The surface covered by this antibody Fv is a patch of helices and loops on a bacterial response regulatory domain-containing protein. It mixes hydrophobic side chains, mostly leucines, with arginines and acidic residues. All the structures and binding outcomes described here were predicted from computer models of the complex, and none was measured.

Target sequence: MSNRILYIDDEDDIREVAEMALELDPSFVVRTCGSGREGLMAAREWQPDLIMLDVMMPELDGPGVLELLRQDAATAAIPVVFITARTQAHEVARLHELGARGVLAKPFDAMTLAQQVRGFLDG

Starting binder: VH: QLQLQESGPGLVKPSETLTLTCTVSGGSISDSGYDWVWIRQPPGKGLEWIGHILSSGSTKYNPSLKSRVTVSVDTSKNQFSLKLNSVAATDTALYYCARFRLGHPFSGFDIWGQGTLVTVSS VL: QSALTQPASVSGSPGQSITISCTGTSSDIGLYDMVSWYQQHPGKAPELMIYKVSNRPSGVSDRFSGSKSGNTASLTISGLQAEDEADYYCSSIDIDLYDVFGGGTKLTVL

In silico complex, binder last:
């Protein structure tokens, strides 16, 4: 059984690494988007099982994407895991208050990212 | 505080191209999370969204105007611009530039220029 | 590109409450809680009064309130005052993330 993972991040190099890291789990089907607006459209069209979402993006940031996802019945139930370089306790708590399933640090470990994501899917 | 100011000609002849520039002061056009927007208001009528540009250069245009509209950004001058081709009398309007935020923590057009009247007349 | 439907005009007397409606579709107002309201006095630029259906920016009187039900959003002004006489516009985003405006409502204070 495969799981659809959508990774949203405006940084090309990080998206490429994340895709390769997630594909270490052969049951993951991975799609990436370079902007929050593209991510919203992909979430509706592709119906991922989990969304990984960069916090700091130009145009529409991670918190903005999450808010719009939750307002659309077609995407409201999809779990979201934030990826952030800002990991102080109050910043992480704020992301959970927005309804995130989890928060992961950047930079991430390319060898363990897929296993961490599987943990959020199973929880 | 951030302010927007429209500039450009007040009179344009039919079939010519209208070019307007919006200058951003007291802040940076490169601020993340904002759209830079053109809106117009024909005399005695309502507001019409023309289109926007993001600091990345990505654009979106009102489908009814899409074939005639170009919006561009010059981050080095802290400006964004509107070009509207092949104007007609129906393009006579007060033209606003505005800043828009979508999503968290707020959403809406929070900062507007004063507007500039453009008359299309032979 | 669909516009949002507003009444052309409304009126009320000082001290009364009035409500301005804004009707869209399930692909805009009915989809997202991203309705905004703008007040425009003659000769001036619009000013944001309400965002995300019911939130007031700093400095906006609590006499202004917003709500929505289904595909219709509403702006309510309580304790009507002479300076509330203006044009009012609603705005939303649609499913394709286009911005749409209502046609505007002229509020007259009798």
């Amino acid at each position: 059984m495969s799981n659809r993972i959508l990774y949203i991040d405006d940084e090309d190099d990080i998206r490429e690494v994340a895709e390769m890291a997630l594909e270490l789990d052969p049951s993951f089907v991975v799609r990436t988007c370079g902007s929050g607006r593209e991510g919203l459209m992909a979430a509706r069209e592709w119906q991922p099982d989990l969304i990984m979402l960069d916090v700091m993006m130009p145009e529409l940031d991670g918190p903005g994407v999450l808010e719009l996802l939750r307002q659309d019945a077609a995407t409201a139930a999809i779990p979201v895991v934030f990826i952030t370089a800002r990991t102080q306790a109050h910043e992480v708590a704020r992301l959970h208050e927005l309804g995130a399933r989890g928060v992961l640090a950047k930079p991430f470990d390319a060898m363990t990212l897929a296993q961490q994501v599987r943990g959020f899917l199973d929880g | 505080q951030l302010q927007l100011q429209e500039s450009g000609p007040g009179l344009v002849k039919p079939s010519e191209t209208l070019t307007l520039t919006c200058t951003v002061s007291g802040g940076s056009i490169s601020d993340s999370g904002y759209d830079w927007v053109w809106i117009r208001q024909p005399p005695g009528k309502g507001l019409e969204w023309i289109g926007h540009i993001l600091s990345s250069g990505s654009t979106k245009y009102n489908p009814s105007l899409k074939s005639r509209v170009t919006v561009s950004v010059d981050t080095s001058k802290n400006q964004f611009s509107l070009k509207l081709n092949s104007v007609a009398a129906t393009d006579t309007a007060l033209y606003y530039c505005a800043r828009f935020r979508l999503g968290h923590p707020f959403s809406g057009f929070d900062i507007w220029g004063q507007g500039t009247l453009v008359t299309v007349s032979s | 590109q669909s516009a949002l439907t507003q009444p052309a005009s409304v009126s009320g007397s000082p001290g009364q409450s009035i409500t301005i409606s804004c009707t869209g579709t399930s692909s805009d107002i009915g989809l997202y809680d991203m309705v905004s309201w703008y007040q425009q006095h003659p000769g001036k630029a619009p000013e944001l009064m309400i965002y995300k259906v019911s939130n007031r920016p700093s400095g906006v009187s609590d006499r202004f309130s917003g709500s929505k039900s289904g595909n219709t959003a509403s702006l309510t002004i309580s304790g009507l005052q002479a300076e509330d006489e203006a044009d009012y516009y609603c705005s939303s985003i649609d499913i394709d993330l286009y911005d749409v405006f209502g046609g505007g409502t002229k509020l007259t204070v009798l």

Binder residues carry H: for the heavy chain or L: for the light chain, and target residues have no prefix. Numbering runs sequentially along each chain.

In the starting model, H:Leu102 lay against Leu60, while L:Tyr32, L:Met34 and L:Ile93 gathered around Leu68. Salt bridges joined H:Asp35 to Arg37, H:Arg101 to Asp61 and L:Lys52 to Glu67. Each variant was built on and compared with the best design so far, called the reference.

## Variant 1: L:Tyr32

Once L:Tyr32→Val was in the sequence, predicted affinity was far lower. The tyrosine, in CDR-L1, had rested on Leu68 in a target helix, and with valine the binder could not be placed reliably. A short, branched side chain probably could not cover the surface that the aromatic ring had reached.

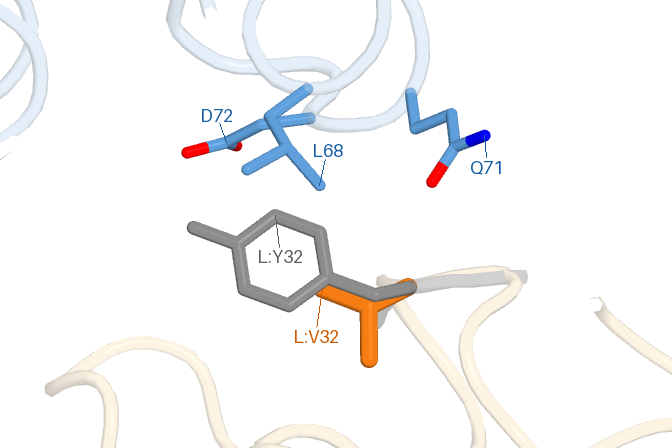
L:Tyr32→Val is overlaid on the reference pose near Leu68, Gln71 and Asp72, with the old side chain gray, the new one orange and target residues blue. The close-ups each come from a single predicted structure, whose polar contacts are dashed; the discussion ignores those that don't recur across predictions.

## Variant 2: H:Leu102 and L:Leu97

The predicted consequence of H:Leu102→Ile/L:Leu97→Tyr was greatly weakened binding. H:Leu102 in CDR-H3 had met Leu60, and L:Leu97 in CDR-L3 had met Arg37 and Leu40. Isoleucine moves the branch point and tyrosine adds bulk, so either could have spoiled a close fit, but no dependable complex emerged to show how.

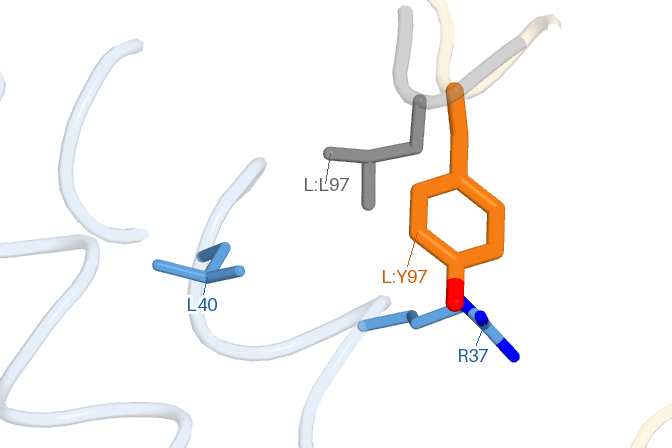
L:Leu97→Tyr is superimposed on the reference pose beside Arg37 and Leu40.

## Variant 3: H:Leu54

In the H:Leu54→His variant, modeled recognition of the target was much poorer than in the reference. This CDR-H2 leucine had leaned on Glu59 in a target loop. The flat, polar ring of histidine may have fitted that spot badly, though the new binding geometry was too uncertain to tell.

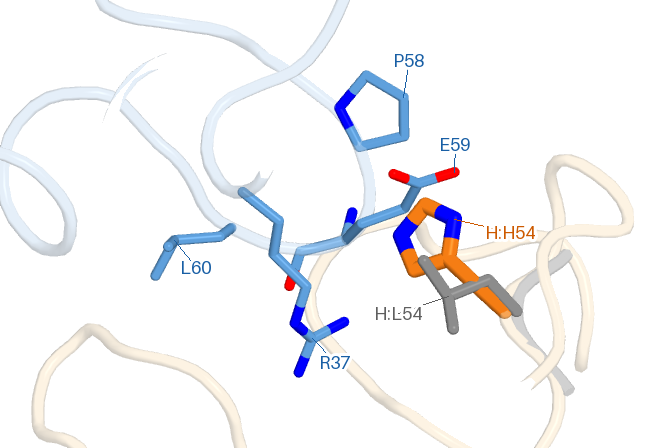
H:Leu54→His is laid onto the reference pose near Arg37, Pro58, Glu59 and Leu60.

## Variant 4: H:Arg101 and L:Tyr32

H:Arg101→His/L:Tyr32→Ile amounted to a large downgrade in predicted binding, with no trustworthy pose. Histidine, shorter and mostly neutral, is a poor substitute for the CDR-H3 arginine that had paired with Asp61. Isoleucine also removed the aromatic ring from beside Leu68, so either mutation or both could have been responsible.

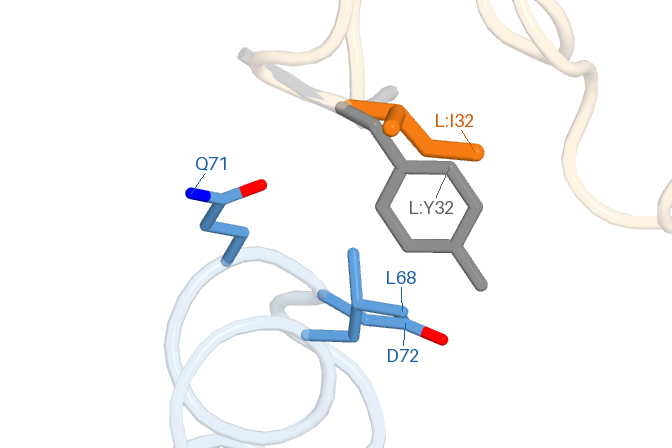
L:Tyr32→Ile is overlaid on the reference pose with Leu68, Gln71 and Asp72.

## Variant 5: H:Asp35 and L:Leu97

With H:Asp35→Arg/L:Leu97→Asp in place, computed affinity fell sharply, and the model found no convincing arrangement. The first mutation reversed the charge of Arg37's salt-bridge partner in CDR-H1, and the second put a carboxylate where leucine had touched Arg37 and Leu40. Charge repulsion and lost hydrophobic contact were both plausible causes.

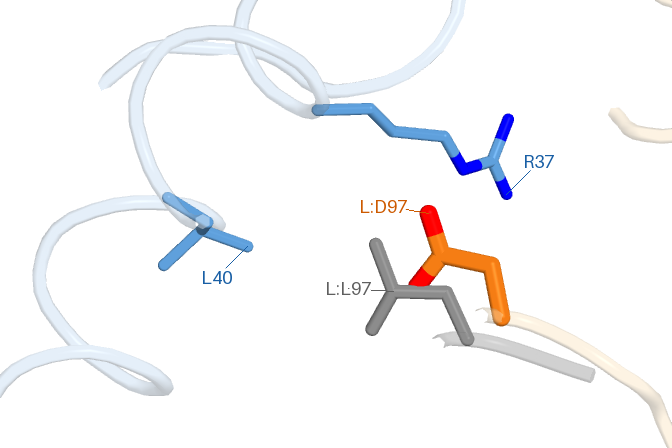
L:Leu97→Asp is superimposed on the reference pose next to Arg37 and Leu40.

## Variant 6: H:Gly33 and H:Leu54

H:Gly33→Arg/H:Leu54→Asp resulted in stronger predicted binding, and this variant became the reference. In CDR-H1, glycine had grazed Pro58 and Glu59, and arginine only brushed Glu59. H:Asp54 lay against Glu59 as leucine had, bringing like charges together, and H:Asp35 also came up against that glutamate.

Nearby, H:Ser32 gained a backbone-to-backbone hydrogen bond with Glu59. That bond may have outweighed the repulsion, but neither mutation could be credited alone.

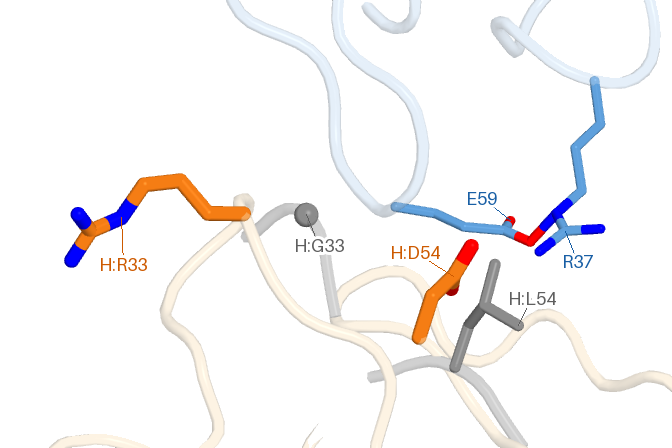
H:Gly33→Arg and H:Leu54→Asp are shown with Arg37 and Glu59.

## Variant 7: H:Pro105 and L:Tyr98

In the H:Pro105→Ser/L:Tyr98→Asp variant, predicted recognition improved, and both mutations were carried forward. Neither position, in CDR-H3 and CDR-L3 respectively, held a consistent target contact before or after.

Elsewhere, H:His104 gained a hydrogen bond to Glu67 and H:Lys60 settled against Arg37, while Arg37 lost its salt bridge with H:Asp35 and its backbone hydrogen bond with L:Leu97. The benefit was presumably indirect, perhaps through altered loop shape.

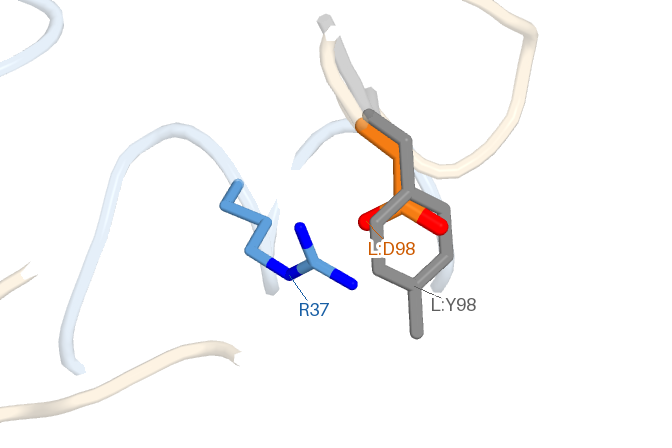
L:Tyr98→Asp is shown with the target's Arg37.

## Variant 8: L:Leu97

L:Leu97→Tyr on its own was a major downgrade to modeled binding. Tyrosine kept the contact with Leu40 and added a hydrogen bond to Arg44, but gave up leucine's packing against Arg37. H:Lys60 also left Arg37, and the H:Asp35 salt bridge returned. The added polar contacts apparently could not make up for leucine's fit.

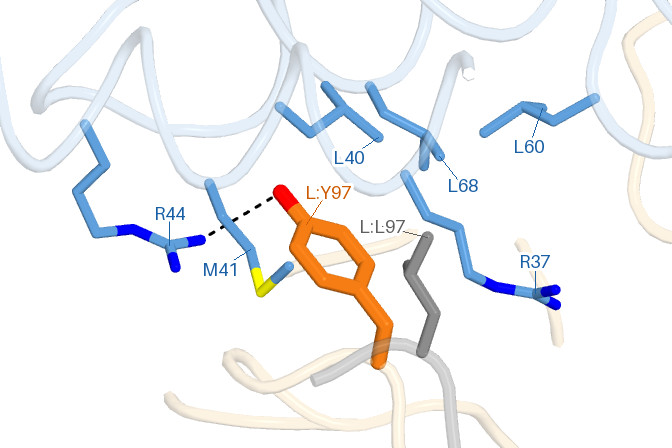
L:Leu97→Tyr is shown among Arg37, Leu40, Met41, Arg44, Leu60 and Leu68.

## Variant 9: H:Leu102

Once H:Leu102→His was introduced, expected affinity was much lower. The leucine had made a hydrophobic contact with Leu60, and the histidine variant had no reliable pose. Because this mutation came alone, it suggested that the site depended on leucine's nonpolar character, its shape or both.

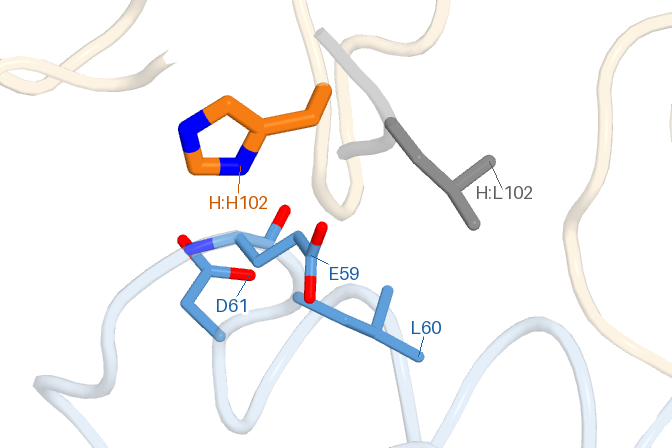
H:Leu102→His is shown near Glu59, Leu60 and Asp61.

## Variant 10: H:Asp54 and L:Asp96

The computed effect of H:Asp54→Ser/L:Asp96→Ile was weakened binding. Serine removed the negative charge near Glu59 but made no lasting contact of its own. In CDR-L3, isoleucine kept the backbone hydrogen bond that aspartate had made to Arg37. These contacts did not readily explain the loss.

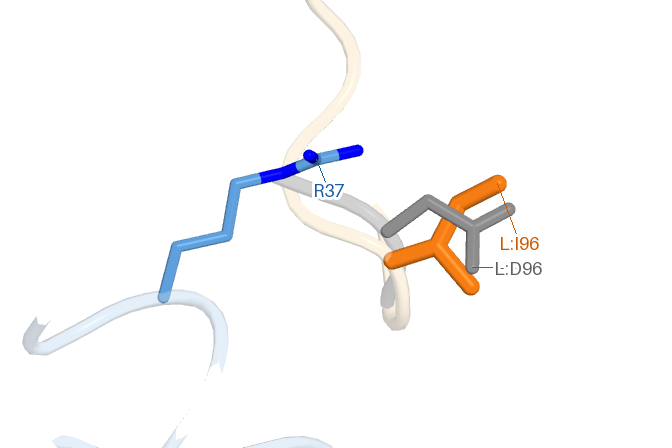
L:Asp96→Ile is shown beside Arg37.

## Variant 11: H:Asp54 and L:Asp96 again

In the H:Asp54→Met/L:Asp96→Ser variant, predicted recognition was about equal to that of the reference, which was retained. Methionine rested on Arg37 and Glu59, H:Ser55 and H:Ser56 gained hydrogen bonds to Glu59, and H:Asp35 paired with Arg37 again.

However, L:Ser96 lost the backbone hydrogen bond to Arg37 and merely skimmed Met41, and H:Lys60 came away from Arg37. The gains and losses may have canceled.

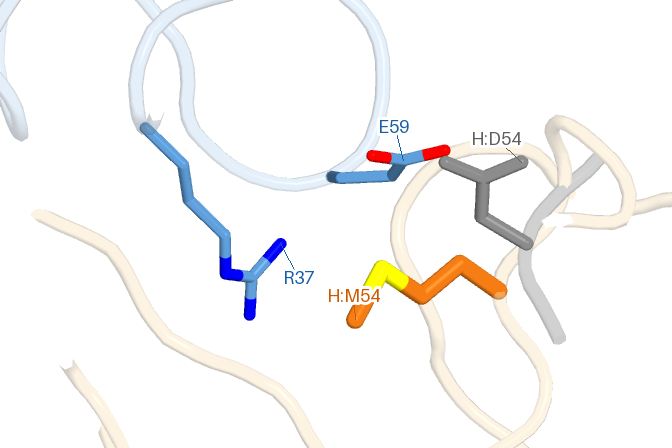
H:Asp54→Met is shown with Arg37 and Glu59.

## Variant 12: L:Asp96 and L:Leu97

L:Asp96→Glu/L:Leu97→Asp was a steep downgrade in predicted binding and left the pose unresolved. Glutamate lengthened a residue that had formed a backbone hydrogen bond to Arg37, while aspartate replaced the leucine lying on Arg37 and Leu40. The second change was chemically more drastic, but their effects were not separated.

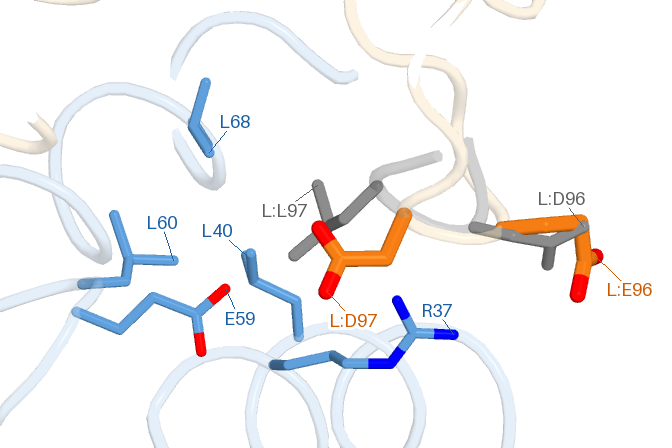
L:Asp96→Glu and L:Leu97→Asp are overlaid on the reference pose near Arg37, Leu40, Glu59, Leu60 and Leu68.

## Variant 13: H:Gly103 and L:Leu97

With H:Gly103→Asp/L:Leu97→Met in the sequence, modeled affinity was lower. Methionine preserved the packing on Arg37 and Leu40 and added a backbone hydrogen bond to Arg37, which traded its H:Lys60 contact for the H:Asp35 salt bridge.

In CDR-H3, glycine had lightly touched Gly64 and Glu67, and aspartate also brushed Glu59, Leu60 and Asp61. Another negative charge in such acidic surroundings may have been costly, although methionine could have contributed.

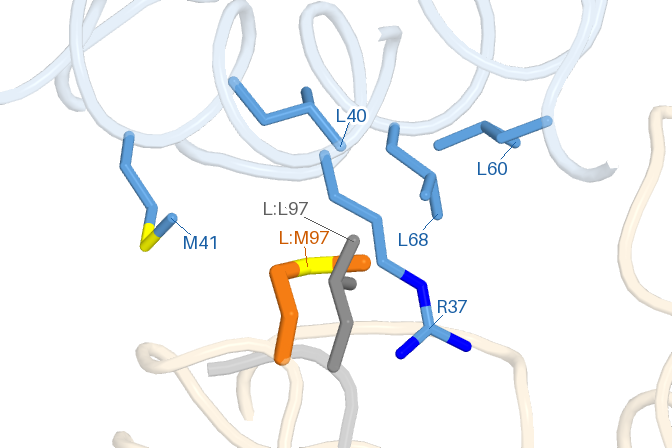
L:Leu97→Met is shown among Arg37, Leu40, Met41, Leu60 and Leu68.

## Variant 14: H:Ser55 and H:Leu102

H:Ser55→Arg/H:Leu102→Tyr led to much weaker predicted binding, without a credible pose. The CDR-H2 serine had only grazed Pro58, whereas the leucine had sat against Leu60. Both replacements were larger, so crowding at either site was possible.

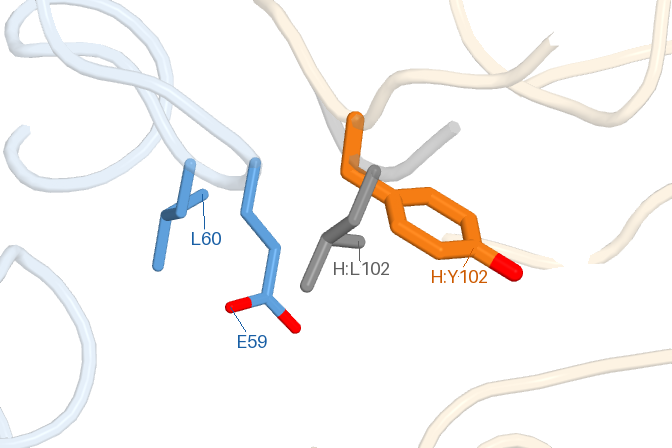
H:Leu102→Tyr is shown next to Glu59 and Leu60.

## Variant 15: H:Arg33 and L:Leu31

In the H:Arg33→Ser/L:Leu31→Glu variant, computed recognition was poorer than in the reference. Serine, like arginine, scarcely reached Glu59. In CDR-L1, glutamate kept leucine's contact with Asp72 and formed a salt bridge with Arg44, while L:Leu97 regained its backbone hydrogen bond to Arg37. Repulsion from Asp72 may have offset those gains, though the loss of the arginine could also have mattered.

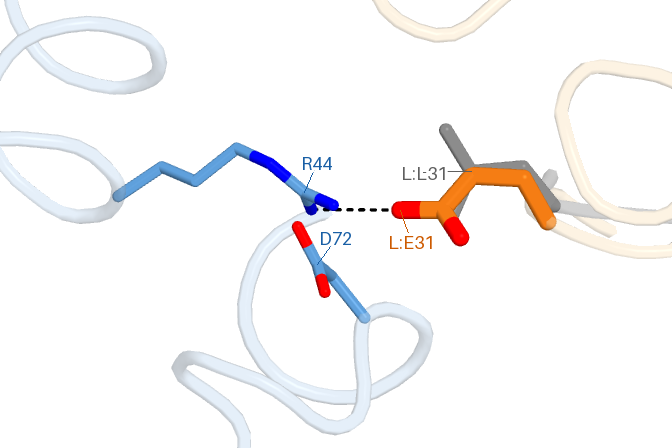
L:Leu31→Glu is shown with Arg44 and Asp72.

## Variant 16: L:Met34

L:Met34→Val was an upgrade to predicted binding and gave the new reference. The CDR-L1 methionine had pressed against Leu68, which the smaller valine hardly reached. H:Leu102 now contacted Leu68, L:Leu97 reached Met41, and H:Asp35 recovered its salt bridge with Arg37.

Meanwhile, H:Lys60 moved away from the like-charged Arg37, and H:His104 lost contact with Leu98. Trimming one side chain may have let neighboring loops seat better.

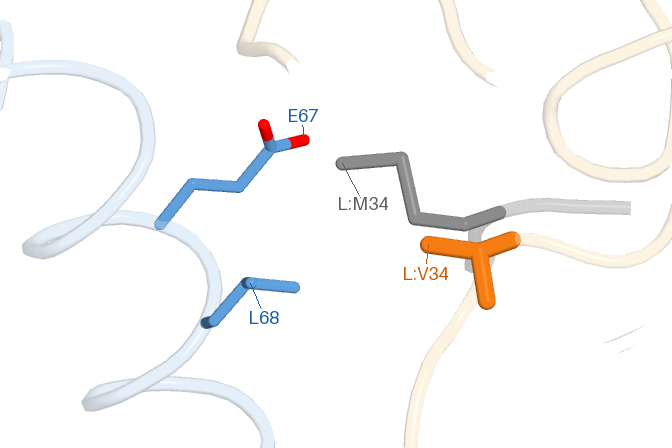
L:Met34→Val is shown beside Glu67 and Leu68.

## Variant 17: H:Phe100 and L:Ile95

Once H:Phe100→Gln/L:Ile95→Trp was in place, predicted affinity dropped steeply, and the binder's position became uncertain. The CDR-H3 phenylalanine had made only glancing contact with Arg37, and the CDR-L3 isoleucine had lain against Arg44. Glutamine might have undermined the loop's internal packing, or tryptophan might have been too bulky.

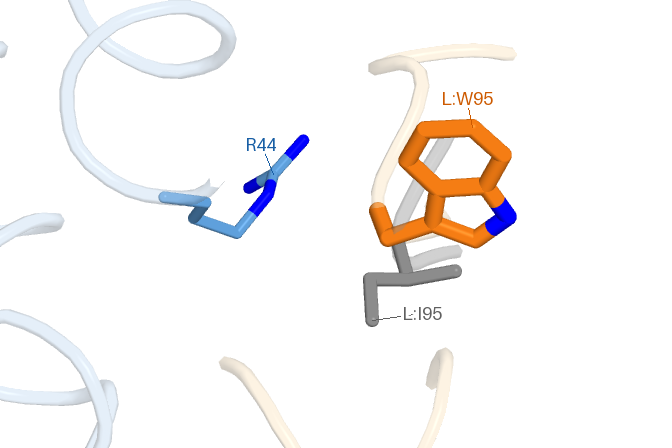
L:Ile95→Trp is shown next to Arg44.

## The final design

Variant 16 was the best overall, carrying H:Gly33→Arg/H:Leu54→Asp/H:Pro105→Ser/L:Met34→Val/L:Tyr98→Asp. It was predicted to bind far better than the starting design, with moderate confidence in the modeled interface.

Final binder: VH: QLQLQESGPGLVKPSETLTLTCTVSGGSISDSRYDWVWIRQPPGKGLEWIGHIDSSGSTKYNPSLKSRVTVSVDTSKNQFSLKLNSVAATDTALYYCARFRLGHSFSGFDIWGQGTLVTVSS VL: QSALTQPASVSGSPGQSITISCTGTSSDIGLYDVVSWYQQHPGKAPELMIYKVSNRPSGVSDRFSGSKSGNTASLTISGLQAEDEADYYCSSIDIDLDDVFGGGTKLTVL

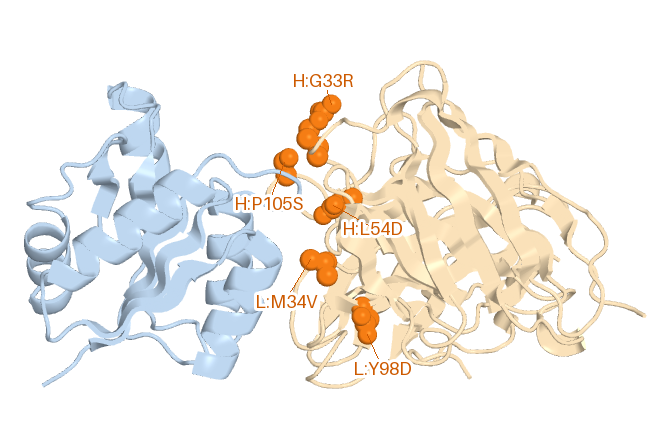
The whole final complex is shown with the target pale blue, the binder pale orange and side chains that differ from the start as orange spheres.

## What this target wants

The predictions favored a closely fitted hydrophobic center: H:Leu102 on Leu60 and Leu68, the aromatic L:Tyr32 on Leu68, and L:Leu97 on Arg37, Leu40 and Met41. Every variant that replaced one of these fared worse, including a single mutation at each. At L:34, valine was preferred to the longer methionine.

Around that center, the favored design met Arg37 with the acidic H:Asp35 and a hydrogen bond from H:His52, and met Glu67 with the basic L:Lys52 and a hydrogen bond from H:His104. H:Ser32 and L:Asp33 made backbone hydrogen bonds to Glu59 and Gln71, while the aliphatic L:Leu31 and L:Ile95 lay on Asp72 and Arg44. H:54 accepted aspartate or methionine in paired mutations, so charge alone was a poor guide there.

The models argued against histidine at H:54 or H:102, valine at L:32 and tyrosine at L:97, and less directly against aspartate at L:97 or new acids at H:103 and L:31. They favored keeping the central leucines and tyrosine while adjusting the residues around them.